# Nanobody mutations against a bacterial polyketide cyclase/dehydrase

Target, a bacterial polyketide cyclase/dehydrase: MKSYESSATINATPAQVWAVLTDGANWPNWDSGVTKVEGGIEPGAKIRVTSAASPDRTFPVKVTAMTPHSGMTFSGGMPLGLFRGVRTYTLSSTSDSVTEFRMREEYTGLMLPLIWKSMPDLQPSFDQFASGLKKRVEGGA

Starting nanobody, numbered sequentially along the chain: DVQLQESGGGLVQAGGSLRLSCAASGSVDSFAILGWWRQAPGKEREFVARIVYAFGRNLADSVKGRFTISIDSAENTLALQMNRLKPEDTAVYYCFALLLKRYWGQGTQVTVSS

Structure prediction before any mutation:
Amino acid sequence: MKSYESSATINATPAQVWAVLTDGANWPNWDSGVTKVEGGIEPGAKIRVTSAASPDRTFPVKVTAMTPHSGMTFSGGMPLGLFRGVRTYTLSSTSDSVTEFRMREEYTGLMLPLIWKSMPDLQPSFDQFASGLKKRVEGGA
Amino acid sequence: DVQLQESGGGLVQAGGSLRLSCAASGSVDSFAILGWWRQAPGKEREFVARIVYAFGRNLADSVKGRFTISIDSAENTLALQMNRLKPEDTAVYYCFALLLKRYWGQGTQVTVSS
């Protein structure tokens, strides 16, 4: 199984983190590594995400699970089982005012060996999202 | 089946520029990998540049800073902008696409005169 993961300890409540995390339209306005989000992040929604790493391709994803203040799951990829990425965002409270944020993406599919071998290292962009979220939430925005 | 057709090759002086295009019979947005390989006389085919799904792009070290790979979804084409060309860049350039299998174009000749 191939995956990427990042995390951050955020000095805020899960509700405060959740509000920033689910406001997809404003992801480009903080250091998320995302330049555009088309559509609202809501259960069952199909949205389009454009990352700075691949600016000429808009990436469609589906919001497959969403539990307020706790987590959400995005699923995207290619049809017919060729390639799929499932990204899970989780929030867990360690105290009344501290939230542990985790973002993990797991990749599957028939073409995974070729895609994985050819893809650039995504760890910096995963780390950027986690640290950017922390800065945005803690900065009072 | 996917058909790939390159264009834009030709003769250019060292230091010059060329832009290659690759038209695909399927949507360029649907391929897992799109790229360019090249083959110089007497050498094996070598990697030049590729776009990997929505994750990013890789270029060979020998062309970094000089070549740019891009997709034009409106024209349904893959492009290779080649700047500051050197005689060592002389080769047949092949468009490449990966979906269910590997697809190759017929190739377009790029010749860089010293």

All structures here are predicted, and every binding outcome is computed from those models rather than measured.

## F to G at 55, L to E at 98

The first variant changes the binder's F to G at position 55 (CDR2) and L to E at position 98 (CDR3), and predicted affinity is far lower. In the starting design, F55 nestles among target F83, Y107, I115, M119 and L122, while L98 meets target M111 and L114. The variant cannot be placed reliably, but both mutations remove hydrophobic bulk, a plausible cost.

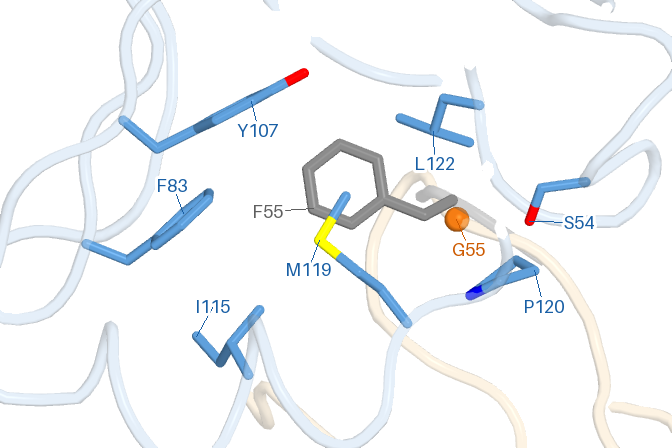
F to G at position 55, overlaid on the earlier pose near target F83, Y107 and M119, with the old side chain gray, the new orange and target residues blue. Each close-up shows one of several predicted models, with close polar atoms joined by dashes; the discussion ignores those that don't recur across predictions.

## Y to H at 53, L to V at 99

With Y to H at position 53 (CDR2) and L to V at position 99 (CDR3), computed binding drops sharply. Binder Y53 lies against target F59, G77, M78 and F83 and hydrogen-bonds to the G77 backbone, whereas L99 only grazes the target. The new pose is uncertain, though histidine may be too short and polar to replace tyrosine.

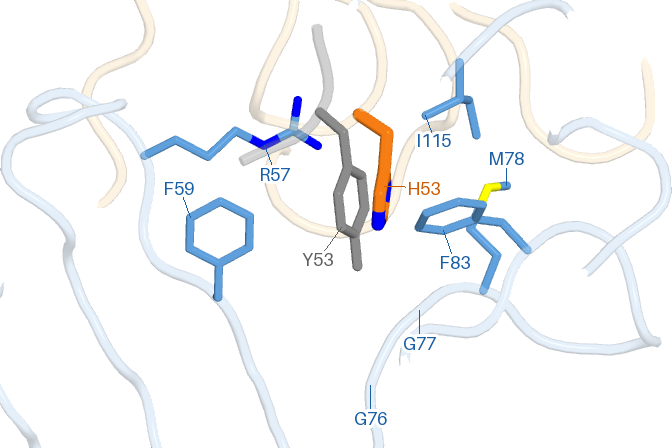
Y to H at position 53, with target F59, G77, M78 and F83.

## I to S at 51, F to S at 55

Two CDR2 mutations, I to S at position 51 and F to S at position 55, are disfavored by the calculation. Binder I51 ordinarily rests against target R57, and F55 fills a hydrophobic patch. Small, polar serines probably cover these surfaces poorly, although no dependable model confirms this.

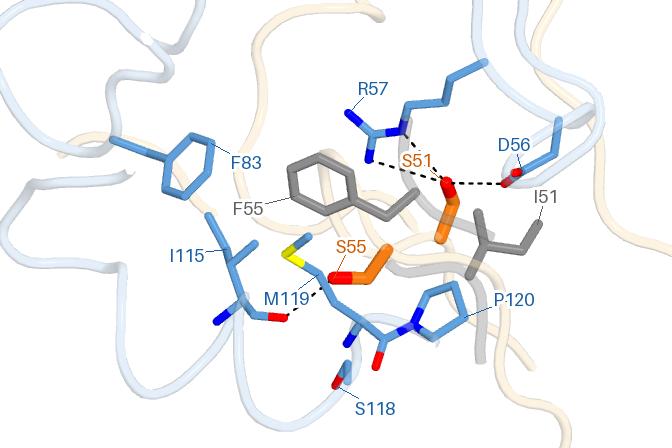
I to S at position 51 and F to S at position 55, near target R57, F83 and M119.

## R to G at 57, L to F at 99

Combining R to G at position 57 (CDR2) with L to F at position 99 (CDR3) gives a variant that ranks lower. Glycine cannot keep the salt bridge from binder R57 to target D56, and phenylalanine adds bulk near target M78, L82 and M111. With the pose unresolved, either could be responsible.

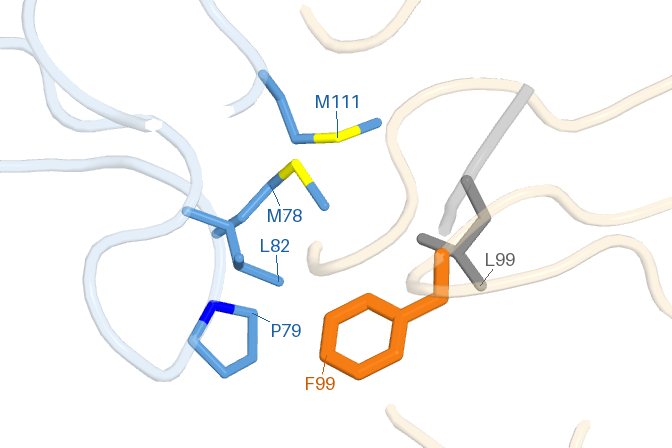
L to F at position 99, beside target M78, L82 and M111.

## V to I at 52, L to F at 98, L to G at 99

This variant carries V to I at position 52 (CDR2), plus L to F at position 98 and L to G at position 99 (CDR3), and is predicted to bind much worse. Binder V52 touches target S118 and M119, and L98 touches M111 and L114. Larger side chains might crowd this helical face, but no trustworthy pose emerges.

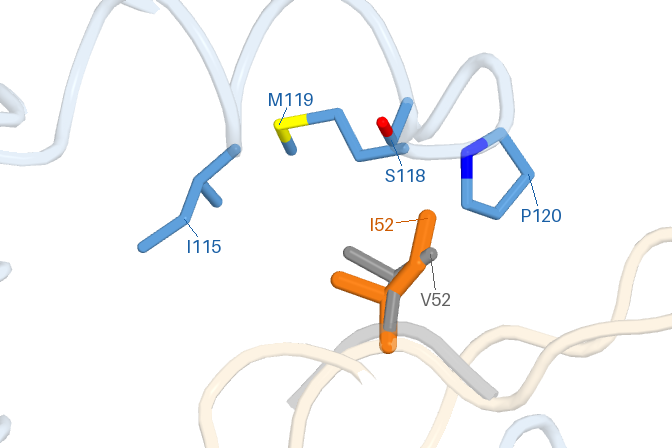
V to I at position 52, overlaid on the earlier pose near target I115, S118 and M119.

## F to I at 55, L to I at 100

For F to I at position 55 (CDR2) with L to I at position 100 (CDR3), predicted affinity is much lower. Both sites stay hydrophobic, yet the placement becomes unreliable. Shape may matter, either for the ring of binder F55 in its patch or for L100 against target L82.

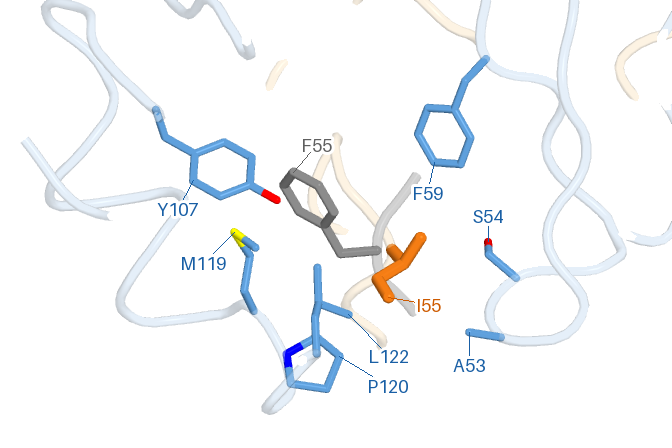
F to I at position 55, with target Y107, M119 and L122.

## A to S at 54, R to K at 57

In CDR2, A to S at position 54 and R to K at position 57 together raise computed binding. Binder S54 keeps alanine's contact with target F59, and K57 preserves the positive charge that pairs with target D56. Binder A32 loses target M111 and F55 loses I115, so the contacts do not explain the gain. Both mutations enter the working design.

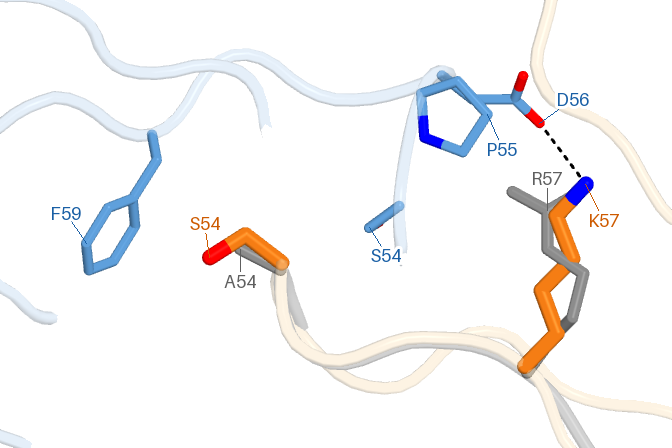
A to S at position 54 and R to K at position 57, with target D56 and F59.

## S to Y at 54, L to F at 99

The variant with S to Y at position 54 (CDR2) and L to F at position 99 (CDR3) ranks below the working design. Binder Y54 still meets target F59, and F99 presses against target M78, which leucine only brushed. The extra contact evidently brings no net benefit, and the cause of the decline is unclear.

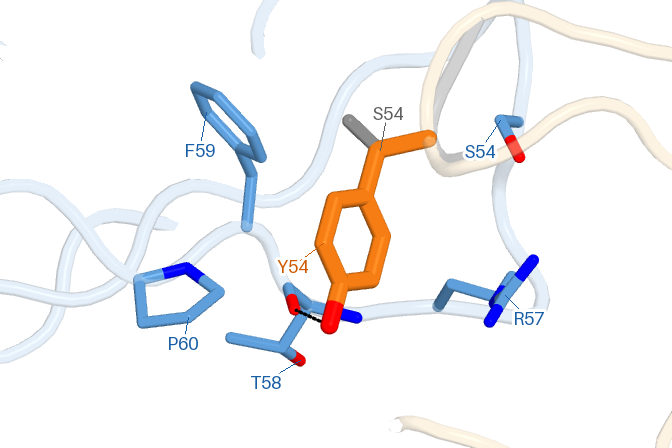
S to Y at position 54, near target R57, T58 and F59.

## S to D at 30, S to I at 54

Computed binding goes down with S to D at position 30 (CDR1) and S to I at position 54 (CDR2). The pose shifts: binder D30 reaches target P79, and I54 touches target R57 as well as F59. Binder D29 gains salt bridges to target R48 and R57, and I33 meets target L114. However, binder D29 and F31 lose their backbone hydrogen bonds to target R57, and R50 leaves target S118. These losses may outweigh the gains.

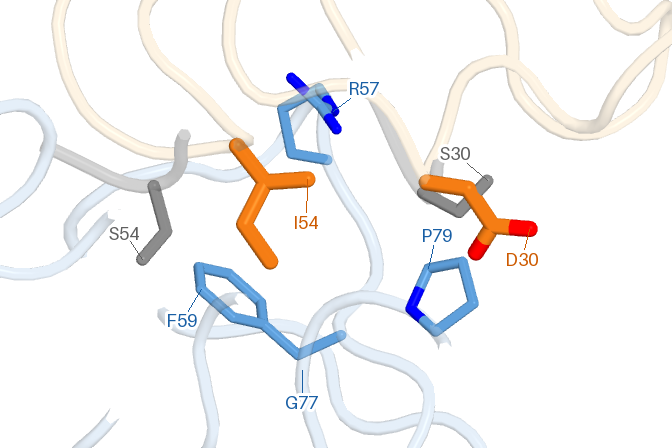
S to D at position 30 and S to I at position 54, with the old binder overlaid on the new pose near target R57, F59 and P79.

## F to G at 31, I to A at 51, G to L at 56

Changing F to G at position 31 (CDR1), I to A at position 51 and G to L at position 56 (both CDR2) is strongly disfavored by the calculation. Binder F31 hydrogen-bonds through its backbone to target R57, which I51 also touches. G56 skims target A53, S54 and P120. Lost support around target R57 or crowding by leucine could contribute, but the pose is too uncertain to tell.

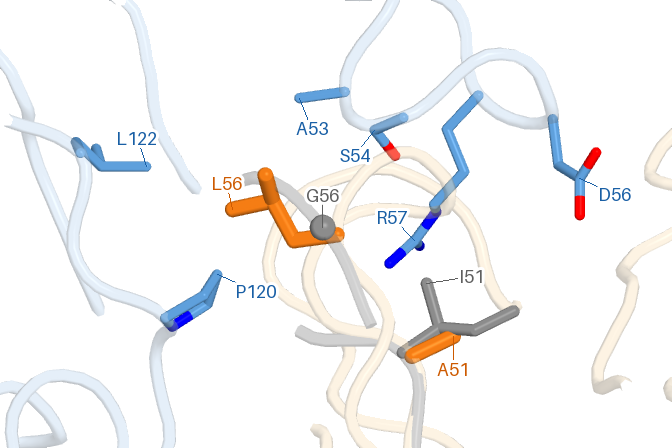
G to L at position 56 and I to A at position 51, overlaid on the earlier pose near target A53, S54, R57 and P120.

## F to Q at 31, R to S at 50, V to I at 52

Next come F to Q at position 31 (CDR1), R to S at position 50 and V to I at position 52 (both CDR2), which rank far lower and yield no reliable complex. Serine may fall short of target S118, which binder R50 reaches. Isoleucine again enlarges binder V52, beside target S118, M119 and P120, though its own effect is not isolated.

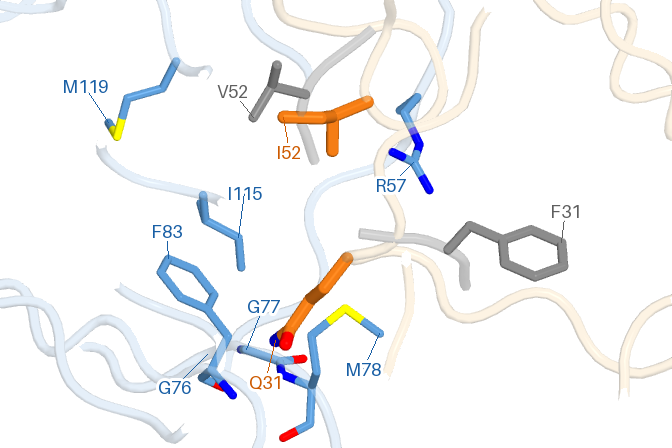
V to I at position 52 and F to Q at position 31, overlaid on the earlier pose near target R57, M78, I115 and M119.

## F to D at 31, R to L at 102

With F to D at position 31 (CDR1) and R to L at position 102 (CDR3), the binder is predicted to bind far worse, and its placement is doubtful. Binder R102 has only glancing contact with target L114. F31 bonds to target R57 through its backbone, which aspartate also has, so the ring may matter indirectly by shaping CDR1.

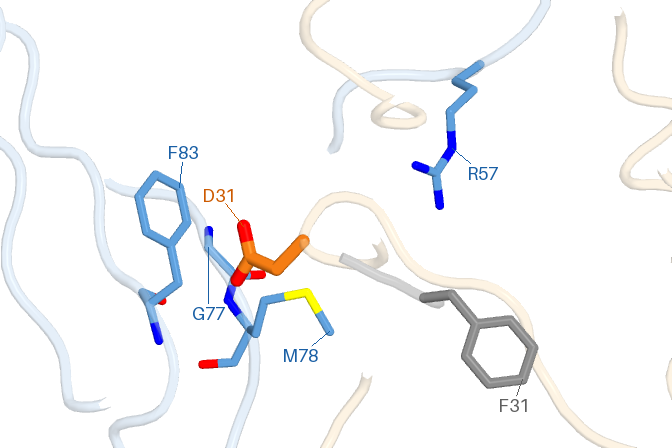
F to D at position 31, overlaid on the earlier pose near target R57, M78 and F83.

## A to P at 32, R to K at 50

Predicted affinity is higher for A to P at position 32 (CDR1) with R to K at position 50 (CDR2). Binder P32 keeps target M78 and I115, regains M111 and adds a backbone hydrogen bond to target R57; its ring may also steady the loop. Binder K50 adds a hydrogen bond to its contact with target S118. Elsewhere, binder F55 recovers target I115, while D29 loses its backbone bond to target R57 and L98 loses target M111. The working design takes both mutations.

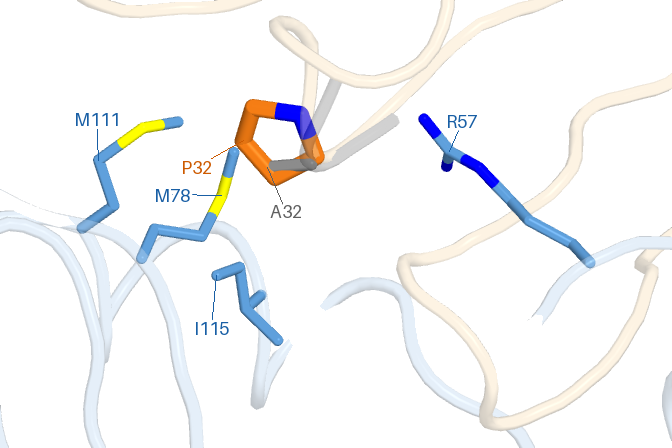
A to P at position 32, with target R57, M78, M111 and I115.

## F to W at 31, G to V at 56

Pairing F to W at position 31 (CDR1) with G to V at position 56 (CDR2) sends computed binding steeply down. No credible pose results. Tryptophan might disturb the binder backbone that bonds to target R57, or valine might not fit where glycine skirts target A53, S54 and P120.

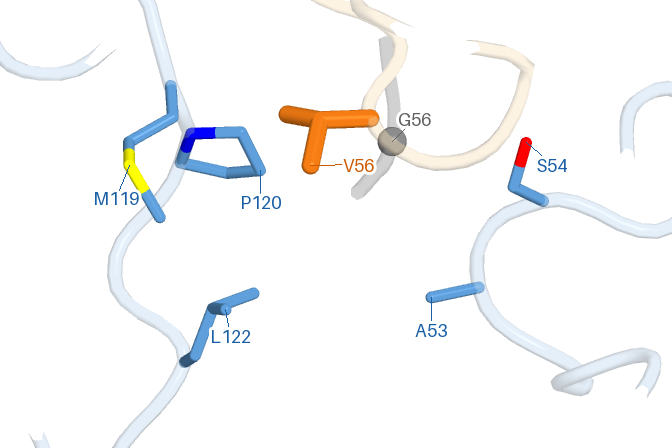
G to V at position 56, overlaid on the earlier pose near target A53, S54 and P120.

## K to H at 50, L to E at 98

The calculation favors K to H at position 50 (CDR2) with L to E at position 98 (CDR3). Binder H50 stays against target S118 and now hydrogen-bonds to its backbone. E98 retains leucine's contact with target L114, which binder I33 also picks up. Both mutations are carried forward. Glutamate's acceptance here suggests that losing F55 was the main problem in the first variant, though the background differs.

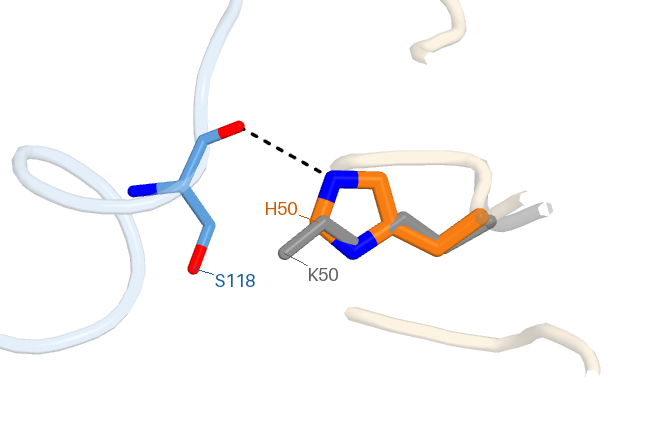
K to H at position 50, beside target S118.

## S to Y at 54, F to R at 55

Mutating S to Y at position 54 and F to R at position 55, both in CDR2, makes predicted affinity far lower. Tyrosine again adds bulk beside target F59, and arginine brings a charge to the nonpolar patch around target F83, I115 and M119. Burying that charge is probably costly, although the variant has no dependable pose.

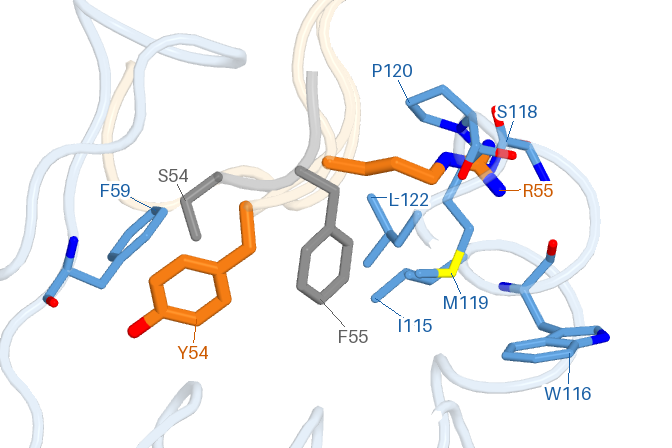
S to Y at position 54 and F to R at position 55, overlaid on the earlier pose near target F59, I115, M119 and L122.

## I to Y at 33, L to W at 34, H to T at 50

A variant with I to Y at position 33 and L to W at position 34 (CDR1), plus H to T at position 50 (CDR2), ranks much lower. Binder I33 rests against target L114, L34 only brushes target R57, and H50 bonds to target S118. The large rings may distort CDR1, or threonine may miss that bond; the uncertain model cannot distinguish these.

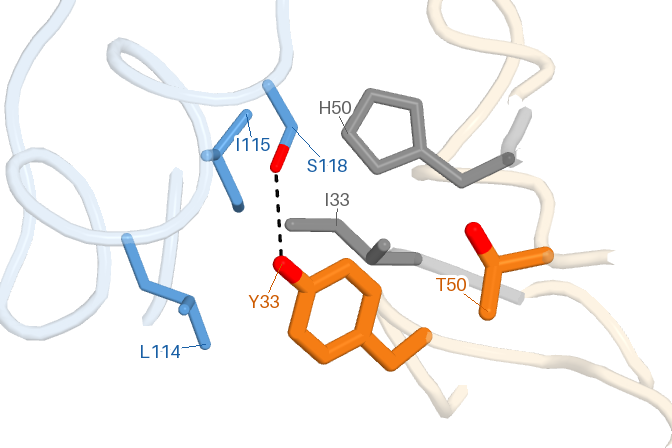
I to Y at position 33 and H to T at position 50, with target L114, I115 and S118.

## S to G at 30, N to L at 58, E to D at 98

With S to G at position 30 (CDR1), N to L at position 58 (CDR2) and E to D at position 98 (CDR3), computed binding goes up. Binder L58 trades asparagine's hydrogen bond to the target S118 backbone for nonpolar contact with target P120. Binder G30 still just grazes target M78, and D98 stays against target L114. Binder I33 gains target I115 and F55 gains P120, so broader hydrophobic contact may explain the improvement. All three mutations are kept.

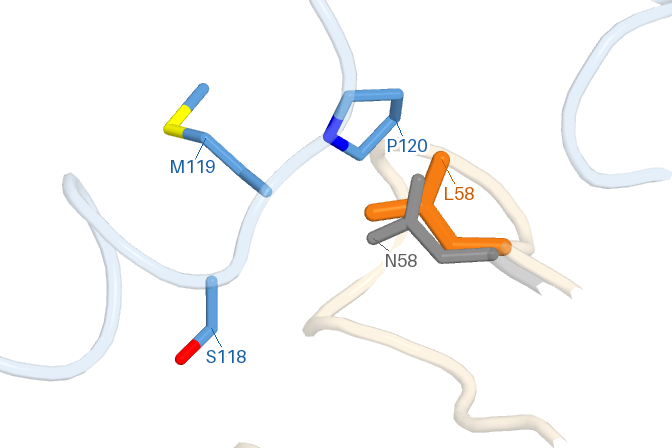
N to L at position 58, with target S118, M119 and P120.

## What this target wants from a binder

The last variant is the best overall, with a confidently modelled interface, and is predicted to bind far better than the start.

Final design: DVQLQESGGGLVQAGGSLRLSCAASGSVDGFPILGWWRQAPGKEREFVAHIVYSFGKLLADSVKGRFTISIDSAENTLALQMNRLKPEDTAVYYCFADLLKRYWGQGTQVTVSS

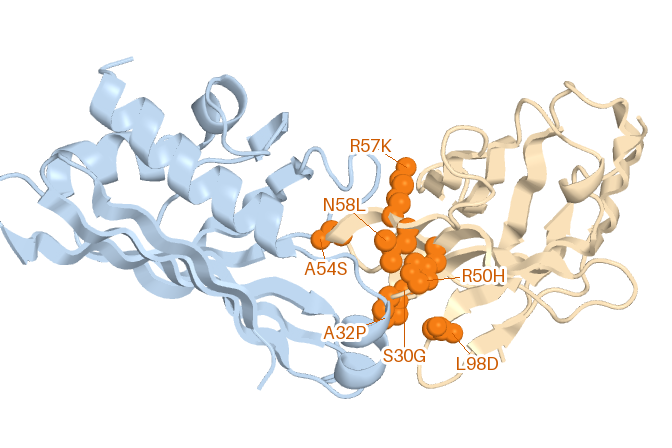
The final complex, with the target pale blue, the binder pale orange and side chains that differ from the start as orange spheres.

Mutations always came in groups, so preferences at single positions are inferences. The predictions favor an aromatic center in CDR2: binder Y53 against target F59, G77, M78 and F83, and F55 among target F83, Y107, I115, M119, P120 and L122. Around it they favor compact nonpolar side chains: binder P32, I33 and V52 near target I115, L58 at target P120, and L99 and L100 at target L82.

The favored polar contacts are backbone hydrogen bonds from binder V28, F31, P32 and Y53 to target R57, and from framework I71 to target D56. They also include a positive side chain at binder position 57 for target D56, and a hydrogen-bonding one such as H50 for target S118. Binder position 98 tolerates an acidic residue.

The calculations argue against replacing binder F31, I51, Y53 or F55, enlarging V52 or G56, and putting bulky residues at binder position 54, where serine is accepted. Every variant with such a change ranks lower.